# Side-chain preferences of a nanobody designed against the ZNF862 KRAB domain

The target is the KRAB domain of human zinc finger protein 862: VVFEDVAVYFTREEWGMLDKRQKELYRDVMRMNYELLASLGPAAAKPDLISKLERRAAPWIKDPNGPKWGKG

The starting binder is a nanobody (VHH): EVQLVESGGGLVQPGGSLTLSCAASGFTISYNSMAWYRQAPGKKRELVAGINYIGLALYMDSVKGRFTISRDNAKNSVYLQMNSLRAEDTAVYYCATDDRRHGRGSKFLGAMDLWGQGTLVTVSS

Predicted structure:
């Protein structure tokens, strides 16, 4: 199991749909997943996602083929 | 065989509530992202709500606060609780999932690989 197996990425639109509590939960879960995996084996390079989350940079990705959210 | 089967649709008055269920068989949903889509007559299918494996849920604006997506991995099922229903919610509702086993790195919702047959929700006086 590597970090990319458990990582979750959001598009810019999806990131904007999360409220503050959801963003904090996301950060906590990603950090916990990384720390668990790092504790089980040789040190791997810290994923870019984790670095972004630690400095509170925007973690969203472009995904032009991603799902299109309904507008109502 | 791998499939999703929706149930719980029906006729309801405006302001009413329904719970849709989506049962998965032939695979375990524990690591999948699950979503509800809907399609009204003459309109494109649209993404209504999604939930990933860690339990984060997102909603389109017009249903936020009224609809709740949830998952029960022990029952291998996903639900959509629909409250305060309006006429514009009338549609066939589809459950869908991505195939995380073939993907590396997980978008909140990947491309939807497997779809149910749909369950009709009609909101009418």
């Amino acid at each position: 199991v590597v970090f990319e197996d458990v990582a979750v990425y959001f598009t810019r639109e999806e990131w904007g749909m999360l409220d503050k509590r959801q963003k904090e939960l996301y950060r906590d879960v990603m950090r916990m997943n990384y720390e668990l995996l790092a504790s089980l084996g040789p040190a791997a390079a810290k994923p870019d996602l984790i670095s972004k989350l630690e400095r509170r940079a925007a973690p969203w990705i472009k995904d032009p083929n991603g799902p299109k959210w309904g507008k109502g | 065989e791998v499939q999703l089967v929706e149930s719980g649709g029906g006729l309801v008055q405006p302001g009413g509530s329904l719970t849709l269920s989506c049962a998965a068989s032939g695979f375990t949903i524990s690591y999948n992202s699950m979503a509800w889509y809907r399609q009204a007559p003459g309109k494109k299918r649209e993404l209504v709500a999604g939930i990933n494996y860690i339990g984060l849920a997102l909603y389109m604006d017009s249903v936020k606060g009224r609809f709740t997506i949830s998952r029960d991995n022990a029952k291998n099922s996903v639900y959509l609780q629909m409250n305060s229903l309006r006429a514009e919610d009338t549609a066939v509702y589809y459950c869908a999932t991505d195939d995380r086993r073939h993907g590396r790195g997980s978008k909140f919702l990947g491309a939807m690989d497997l779809w149910g047959q749909g369950t009709l929700v009609t909101v009418s006086s």

Numbering is sequential along each chain and follows no antibody scheme. The binder's CDR2 lies across a largely nonpolar target surface that includes Val6, Val8, Phe10, Leu25, Tyr26 and Val29. CDR3 pairs with the target backbone around Tyr9 and reaches Asp63, while the framework meets the target loop carrying Trp69.

All structures and binding effects described here are inferred by computation, and none has been measured. Each round makes an edit to the parent sequence, meaning the best design up to that point.

## CDR2 and the base of CDR3

The first round tests Ala57Ile in CDR2, where the alanine's backbone hydrogen-bonds to target Gln22. The variant scores below the parent sequence. It cannot be placed reliably on the target, so the idea that a branched side chain crowds this backbone contact remains conjecture.

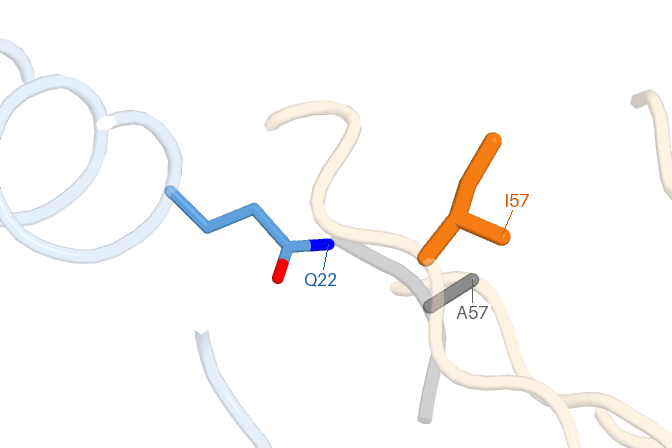
Ala57Ile beside target Gln22, with the old side chain in gray, the new one in orange and the target in blue. Dashes in these pictures mark polar contacts in a single prediction; a bond that most other predictions lack is treated as absent in the text.

Tyr53Leu replaces a CDR2 ring that rests against target Val6 and Val8 and hydrogen-bonds to Asn33 and the Val6 backbone. Computed binding goes down sharply. No dependable model of the complex emerges, but leucine has neither a ring nor a polar group, and either loss could matter.

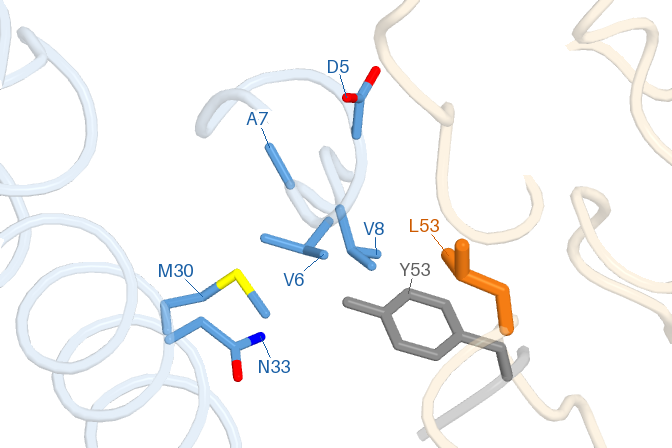
Tyr53Leu among target Val6, Val8, Met30 and Asn33.

Next door, Asn52Thr alters a residue that only grazes target Val8 and Phe10. The edit is predicted to strengthen binding and enters the parent sequence. Threonine settles against Phe10, probably because its methyl group suits an aromatic neighbour better than a polar amide does.

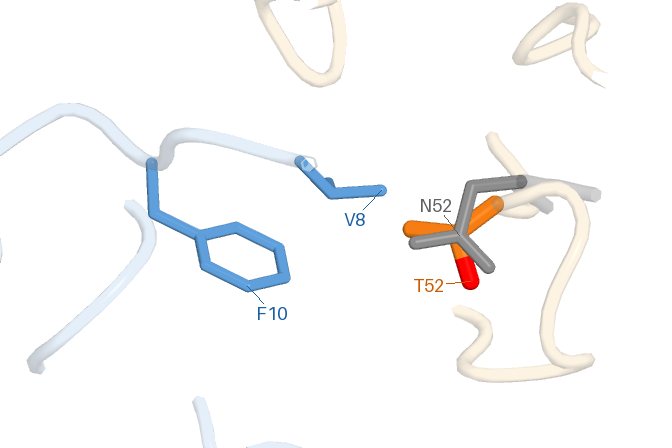
Asn52Thr next to target Val8 and Phe10.

Ala111Gly removes a methyl group late in CDR3, at a position with no persistent target contact. Computed binding is essentially unchanged, and the parent sequence keeps alanine. Glycine makes no lasting contact either, but the binder shifts. The backbones of its Phe108 and Leu109 gain hydrogen bonds to target Glu14, while its Leu47 and Leu58 leave Trp69, changes that may offset each other.

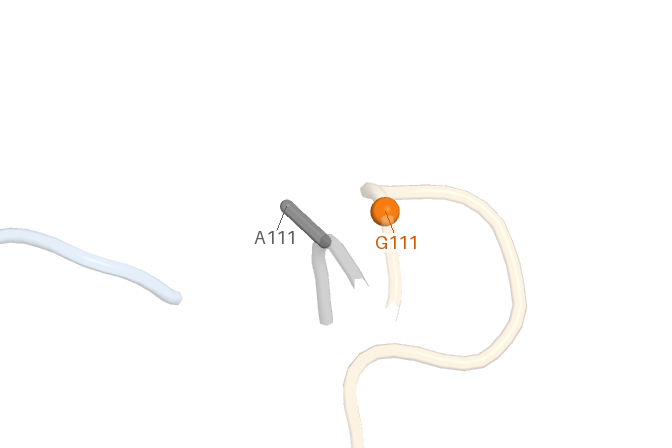
Ala111Gly, with the old binder superimposed on the new pose and no target residue near enough to draw.

Tyr53Lys puts a flexible, charged chain in place of the ring that meets target Val6, Val8 and Asn33. This variant is a far poorer predicted binder. Its position on the target is uncertain, though losing the ring and bringing a charge among valines are both plausible costs.

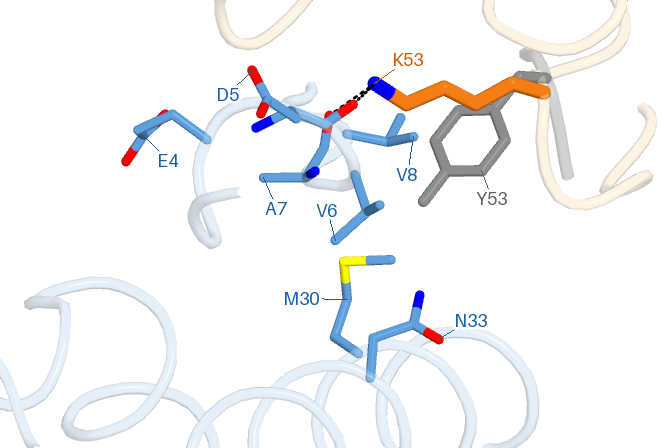
Tyr53Lys with target residues Glu4 to Val8, Met30 and Asn33.

In CDR2, Ile54Met changes a side chain lying against target Tyr26 and Val29. Computed binding goes up, and Met54 is carried forward alongside Thr52. Methionine keeps those neighbours and also reaches Val8, suggesting that a longer, unbranched chain fills this nonpolar patch more fully.

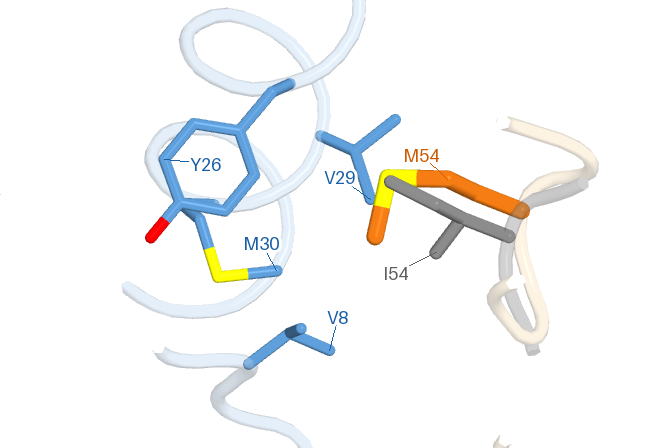
Ile54Met amid target Val8, Tyr26, Val29 and Met30.

Tyr53Thr keeps a hydroxyl but shortens the side chain that spans target Val6, Val8 and Asn33. It scores far below the parent sequence. Threonine merely brushes Val8 and makes none of tyrosine's hydrogen bonds, presumably because its hydroxyl cannot reach the same partners.

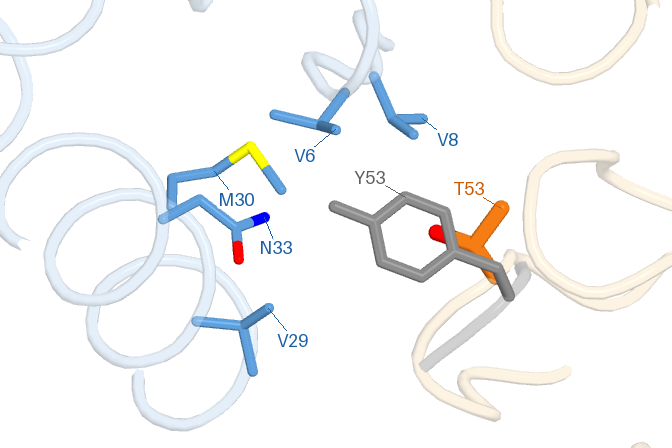
Tyr53Thr facing target Val6, Val8, Val29 and Asn33.

Tyr53Met offers a longer, nonpolar replacement for the same tyrosine, with its valine contacts and hydrogen bonds. The edit is predicted to weaken binding greatly. Methionine still touches target Val6 and Val8, but the hydrogen bonds disappear and binder Tyr31 loses contact with Val6. Nonpolar contact alone appears insufficient here.

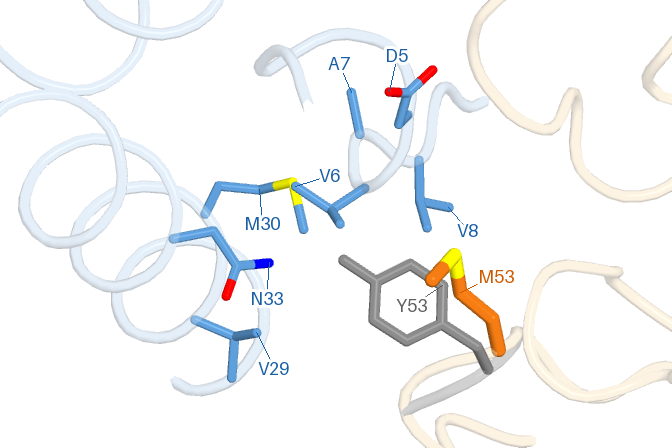
Tyr53Met near target Val6, Val8, Met30 and Asn33.

## CDR3 and CDR2 around the target's N-terminal segment and Asp63 loop

Gly110Lys adds a long, positive side chain in CDR3, where glycine only skims target Pro67. Computed binding goes down. The lysine contacts Thr11 and forms a salt bridge with Asp63, yet binder Lys107 no longer nestles against Asp63, and binder Leu47 and Leu58 lose Pro67 and Trp69, respectively. The rearrangement may cost more than the new contacts return.

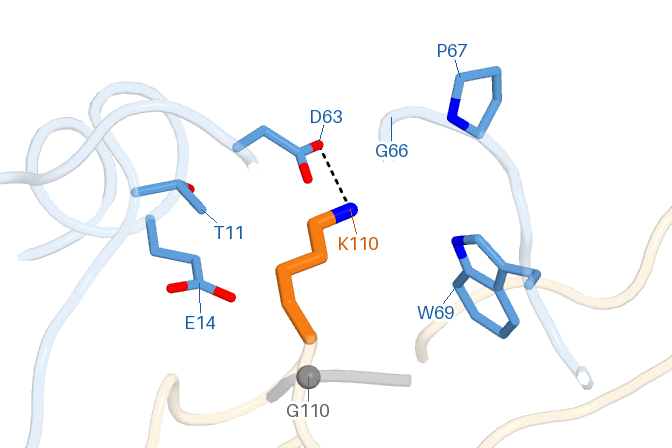
Gly110Lys with target Thr11, Asp63, Pro67 and Trp69.

Phe108Leu edits a CDR3 residue whose backbone pairs with target Tyr9 and whose ring sits among Phe10, Glu14 and Trp69. The result is a much poorer predicted binder. Leucine touches Tyr9, Phe10, Ile61 and Asp63, but the backbone pairing is gone, as is the salt bridge from binder Lys107 to Asp63. The ring probably holds this whole stretch of loop in place.

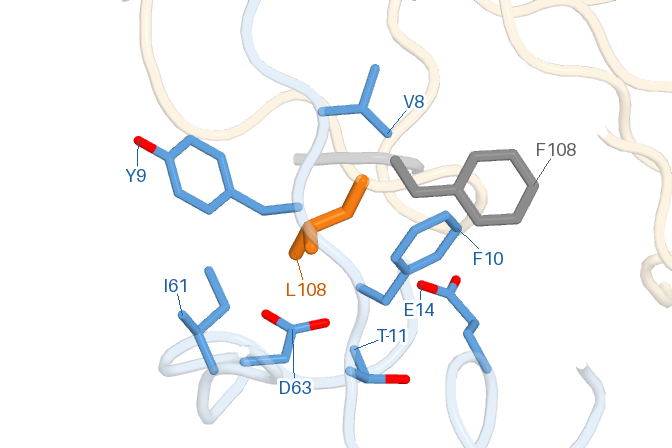
Phe108Leu among target Tyr9, Phe10, Glu14, Ile61 and Asp63.

Back in CDR2, Tyr53His substitutes a smaller polar ring for the one engaging target Val6, Val8 and Asn33. The variant scores below the parent sequence, though by less than the other replacements at this position. Histidine retains the Val8 contact and the hydrogen bond to the Val6 backbone, but loses the Asn33 bond and the close fit against Val6. A ring that donates a hydrogen bond seems to reproduce part of tyrosine's role.

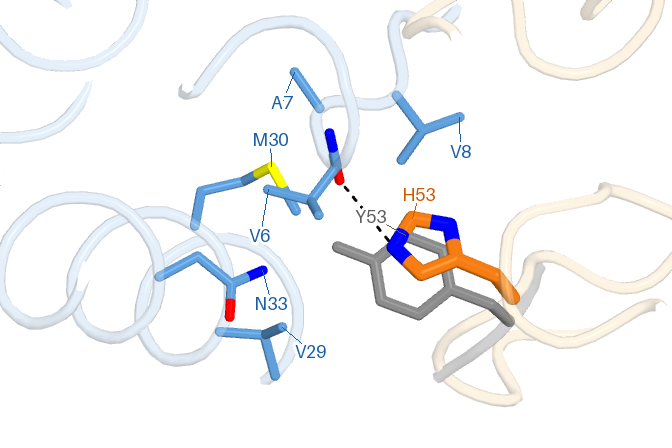
Tyr53His alongside target Val6, Val8 and Asn33.

Leu58Phe enlarges a CDR2 side chain set among target Glu14, Met17, Leu18 and Trp69. Computed binding goes down steeply. The ring gains Phe10 but loses Trp69, and the binder moves, drawing its framework Leu47 away from target Pro67 and Trp69 and onto Met17. The space apparently cannot take a phenyl ring without disturbing neighbouring contacts.

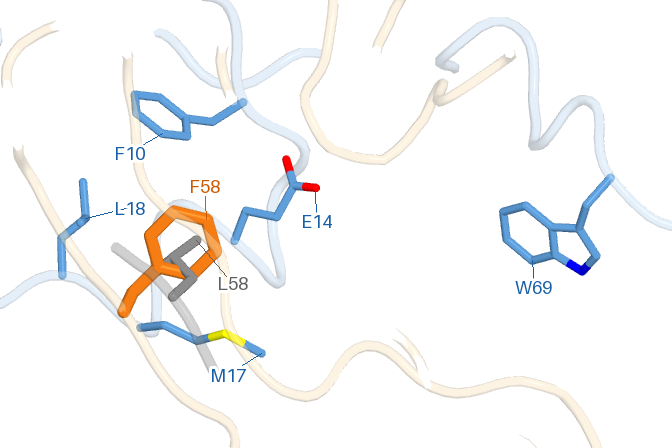
Leu58Phe surrounded by target Phe10, Glu14, Met17, Leu18 and Trp69.

## The interface rim and the middle of CDR3

Tyr59His alters a CDR2 residue in only glancing contact with target Met17 and Trp69. It scores about level with the parent sequence and is not adopted. Histidine is equally peripheral, which likely explains why the exchange matters so little.

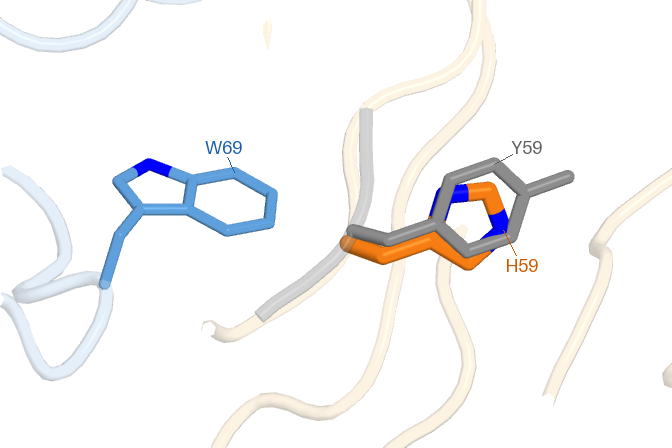
Tyr59His near target Trp69.

Ser106Phe introduces a large ring in CDR3, where serine hydrogen-bonds to the backbone of target Glu4 and pairs its own backbone with Tyr9. The edit is predicted to weaken binding severely. The modelling settles on no trustworthy arrangement, but phenylalanine lacks the hydroxyl and may be too bulky where the chains run so close.

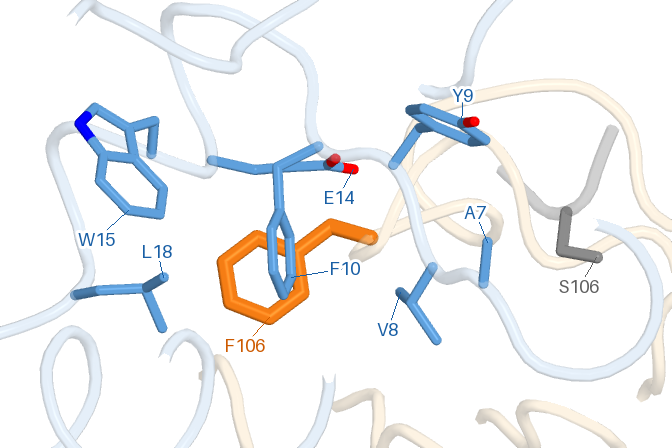
Ser106Phe superimposed on the earlier design's pose, with target Tyr9, Phe10, Glu14, Trp15 and Leu18.

In CDR1, Tyr31Phe removes the hydroxyl from a ring that leans on target Val6. Computed binding holds roughly steady, and tyrosine stays. Phenylalanine makes the same contact, so this hydroxyl seems to contribute little.

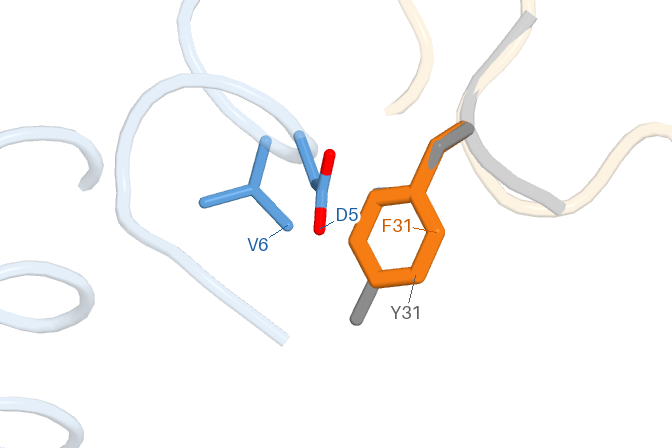
Tyr31Phe beside target Asp5 and Val6.

Gly110Asp places an acidic side chain at the CDR3 glycine that lightly touches target Pro67. The variant scores about the same as the parent sequence, which keeps glycine. Aspartate lies near the like-charged target Asp63, while binder Arg100 gains a hydrogen bond to the Ala7 backbone, binder Phe108 trades Glu14 for Val8, and binder Leu109 loses Pro67. These effects may cancel. Charge alone does not explain this position, since it would favor lysine over aspartate.

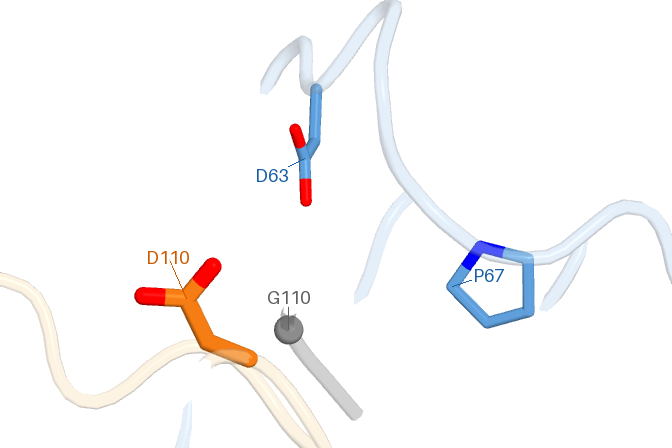
Gly110Asp with target Asp63 and Pro67.

Lys107His replaces the CDR3 lysine that lies along target Asp63 and forms a salt bridge with it. The variant is a poorer predicted binder. Histidine touches Phe10, Thr11 and Asp63 and hydrogen-bonds to Glu14 and Asp63. It is mostly uncharged at neutral pH, however, and these contacts apparently do not make up for the lost ion pair.

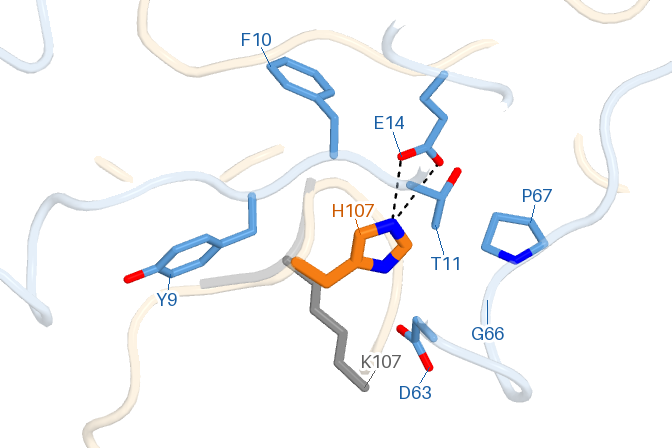
Lys107His among target Phe10, Thr11, Glu14 and Asp63.

## The interface as a whole

The best design is Asn52Thr + Ile54Met, which scores far above the start and has an interface modelled with moderate confidence.

Its sequence is: EVQLVESGGGLVQPGGSLTLSCAASGFTISYNSMAWYRQAPGKKRELVAGITYMGLALYMDSVKGRFTISRDNAKNSVYLQMNSLRAEDTAVYYCATDDRRHGRGSKFLGAMDLWGQGTLVTVSS

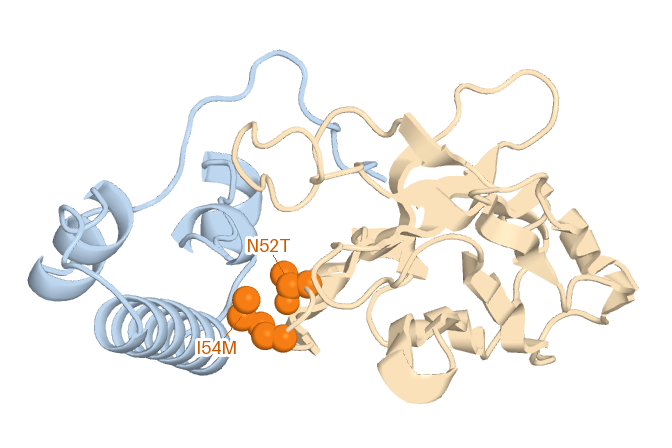
The whole final complex, with the target in pale blue, the binder in pale orange and the side chains changed by Asn52Thr + Ile54Met as orange spheres.

The predictions favor a CDR2 that fits the target's nonpolar surface closely while satisfying the polar groups within it. Binder position 53 is best served by tyrosine, which covers target Val6 and Val8 and hydrogen-bonds to Asn33 and the Val6 backbone. Around it, the preferred residues are threonine at 52 against target Phe10, methionine at 54 across Val8, Tyr26 and Val29, a small alanine at 57, and leucine at 58 beside Trp69.

In CDR3, they favor a small, polar Ser106 and an aromatic Phe108, both paired with the backbone of target Tyr9, and between them a positive Lys107 facing Asp63. Binder positions 31, 59 and 111 tolerate the modest edits tried, and 110 accepts aspartate, all without predicted gain. The models argue against replacing Tyr53, adding bulk at 57, 58 or 106, removing the ring at 108 or the charge at 107, and placing lysine at 110. On this target, new contacts tend not to improve computed binding when they displace established ones.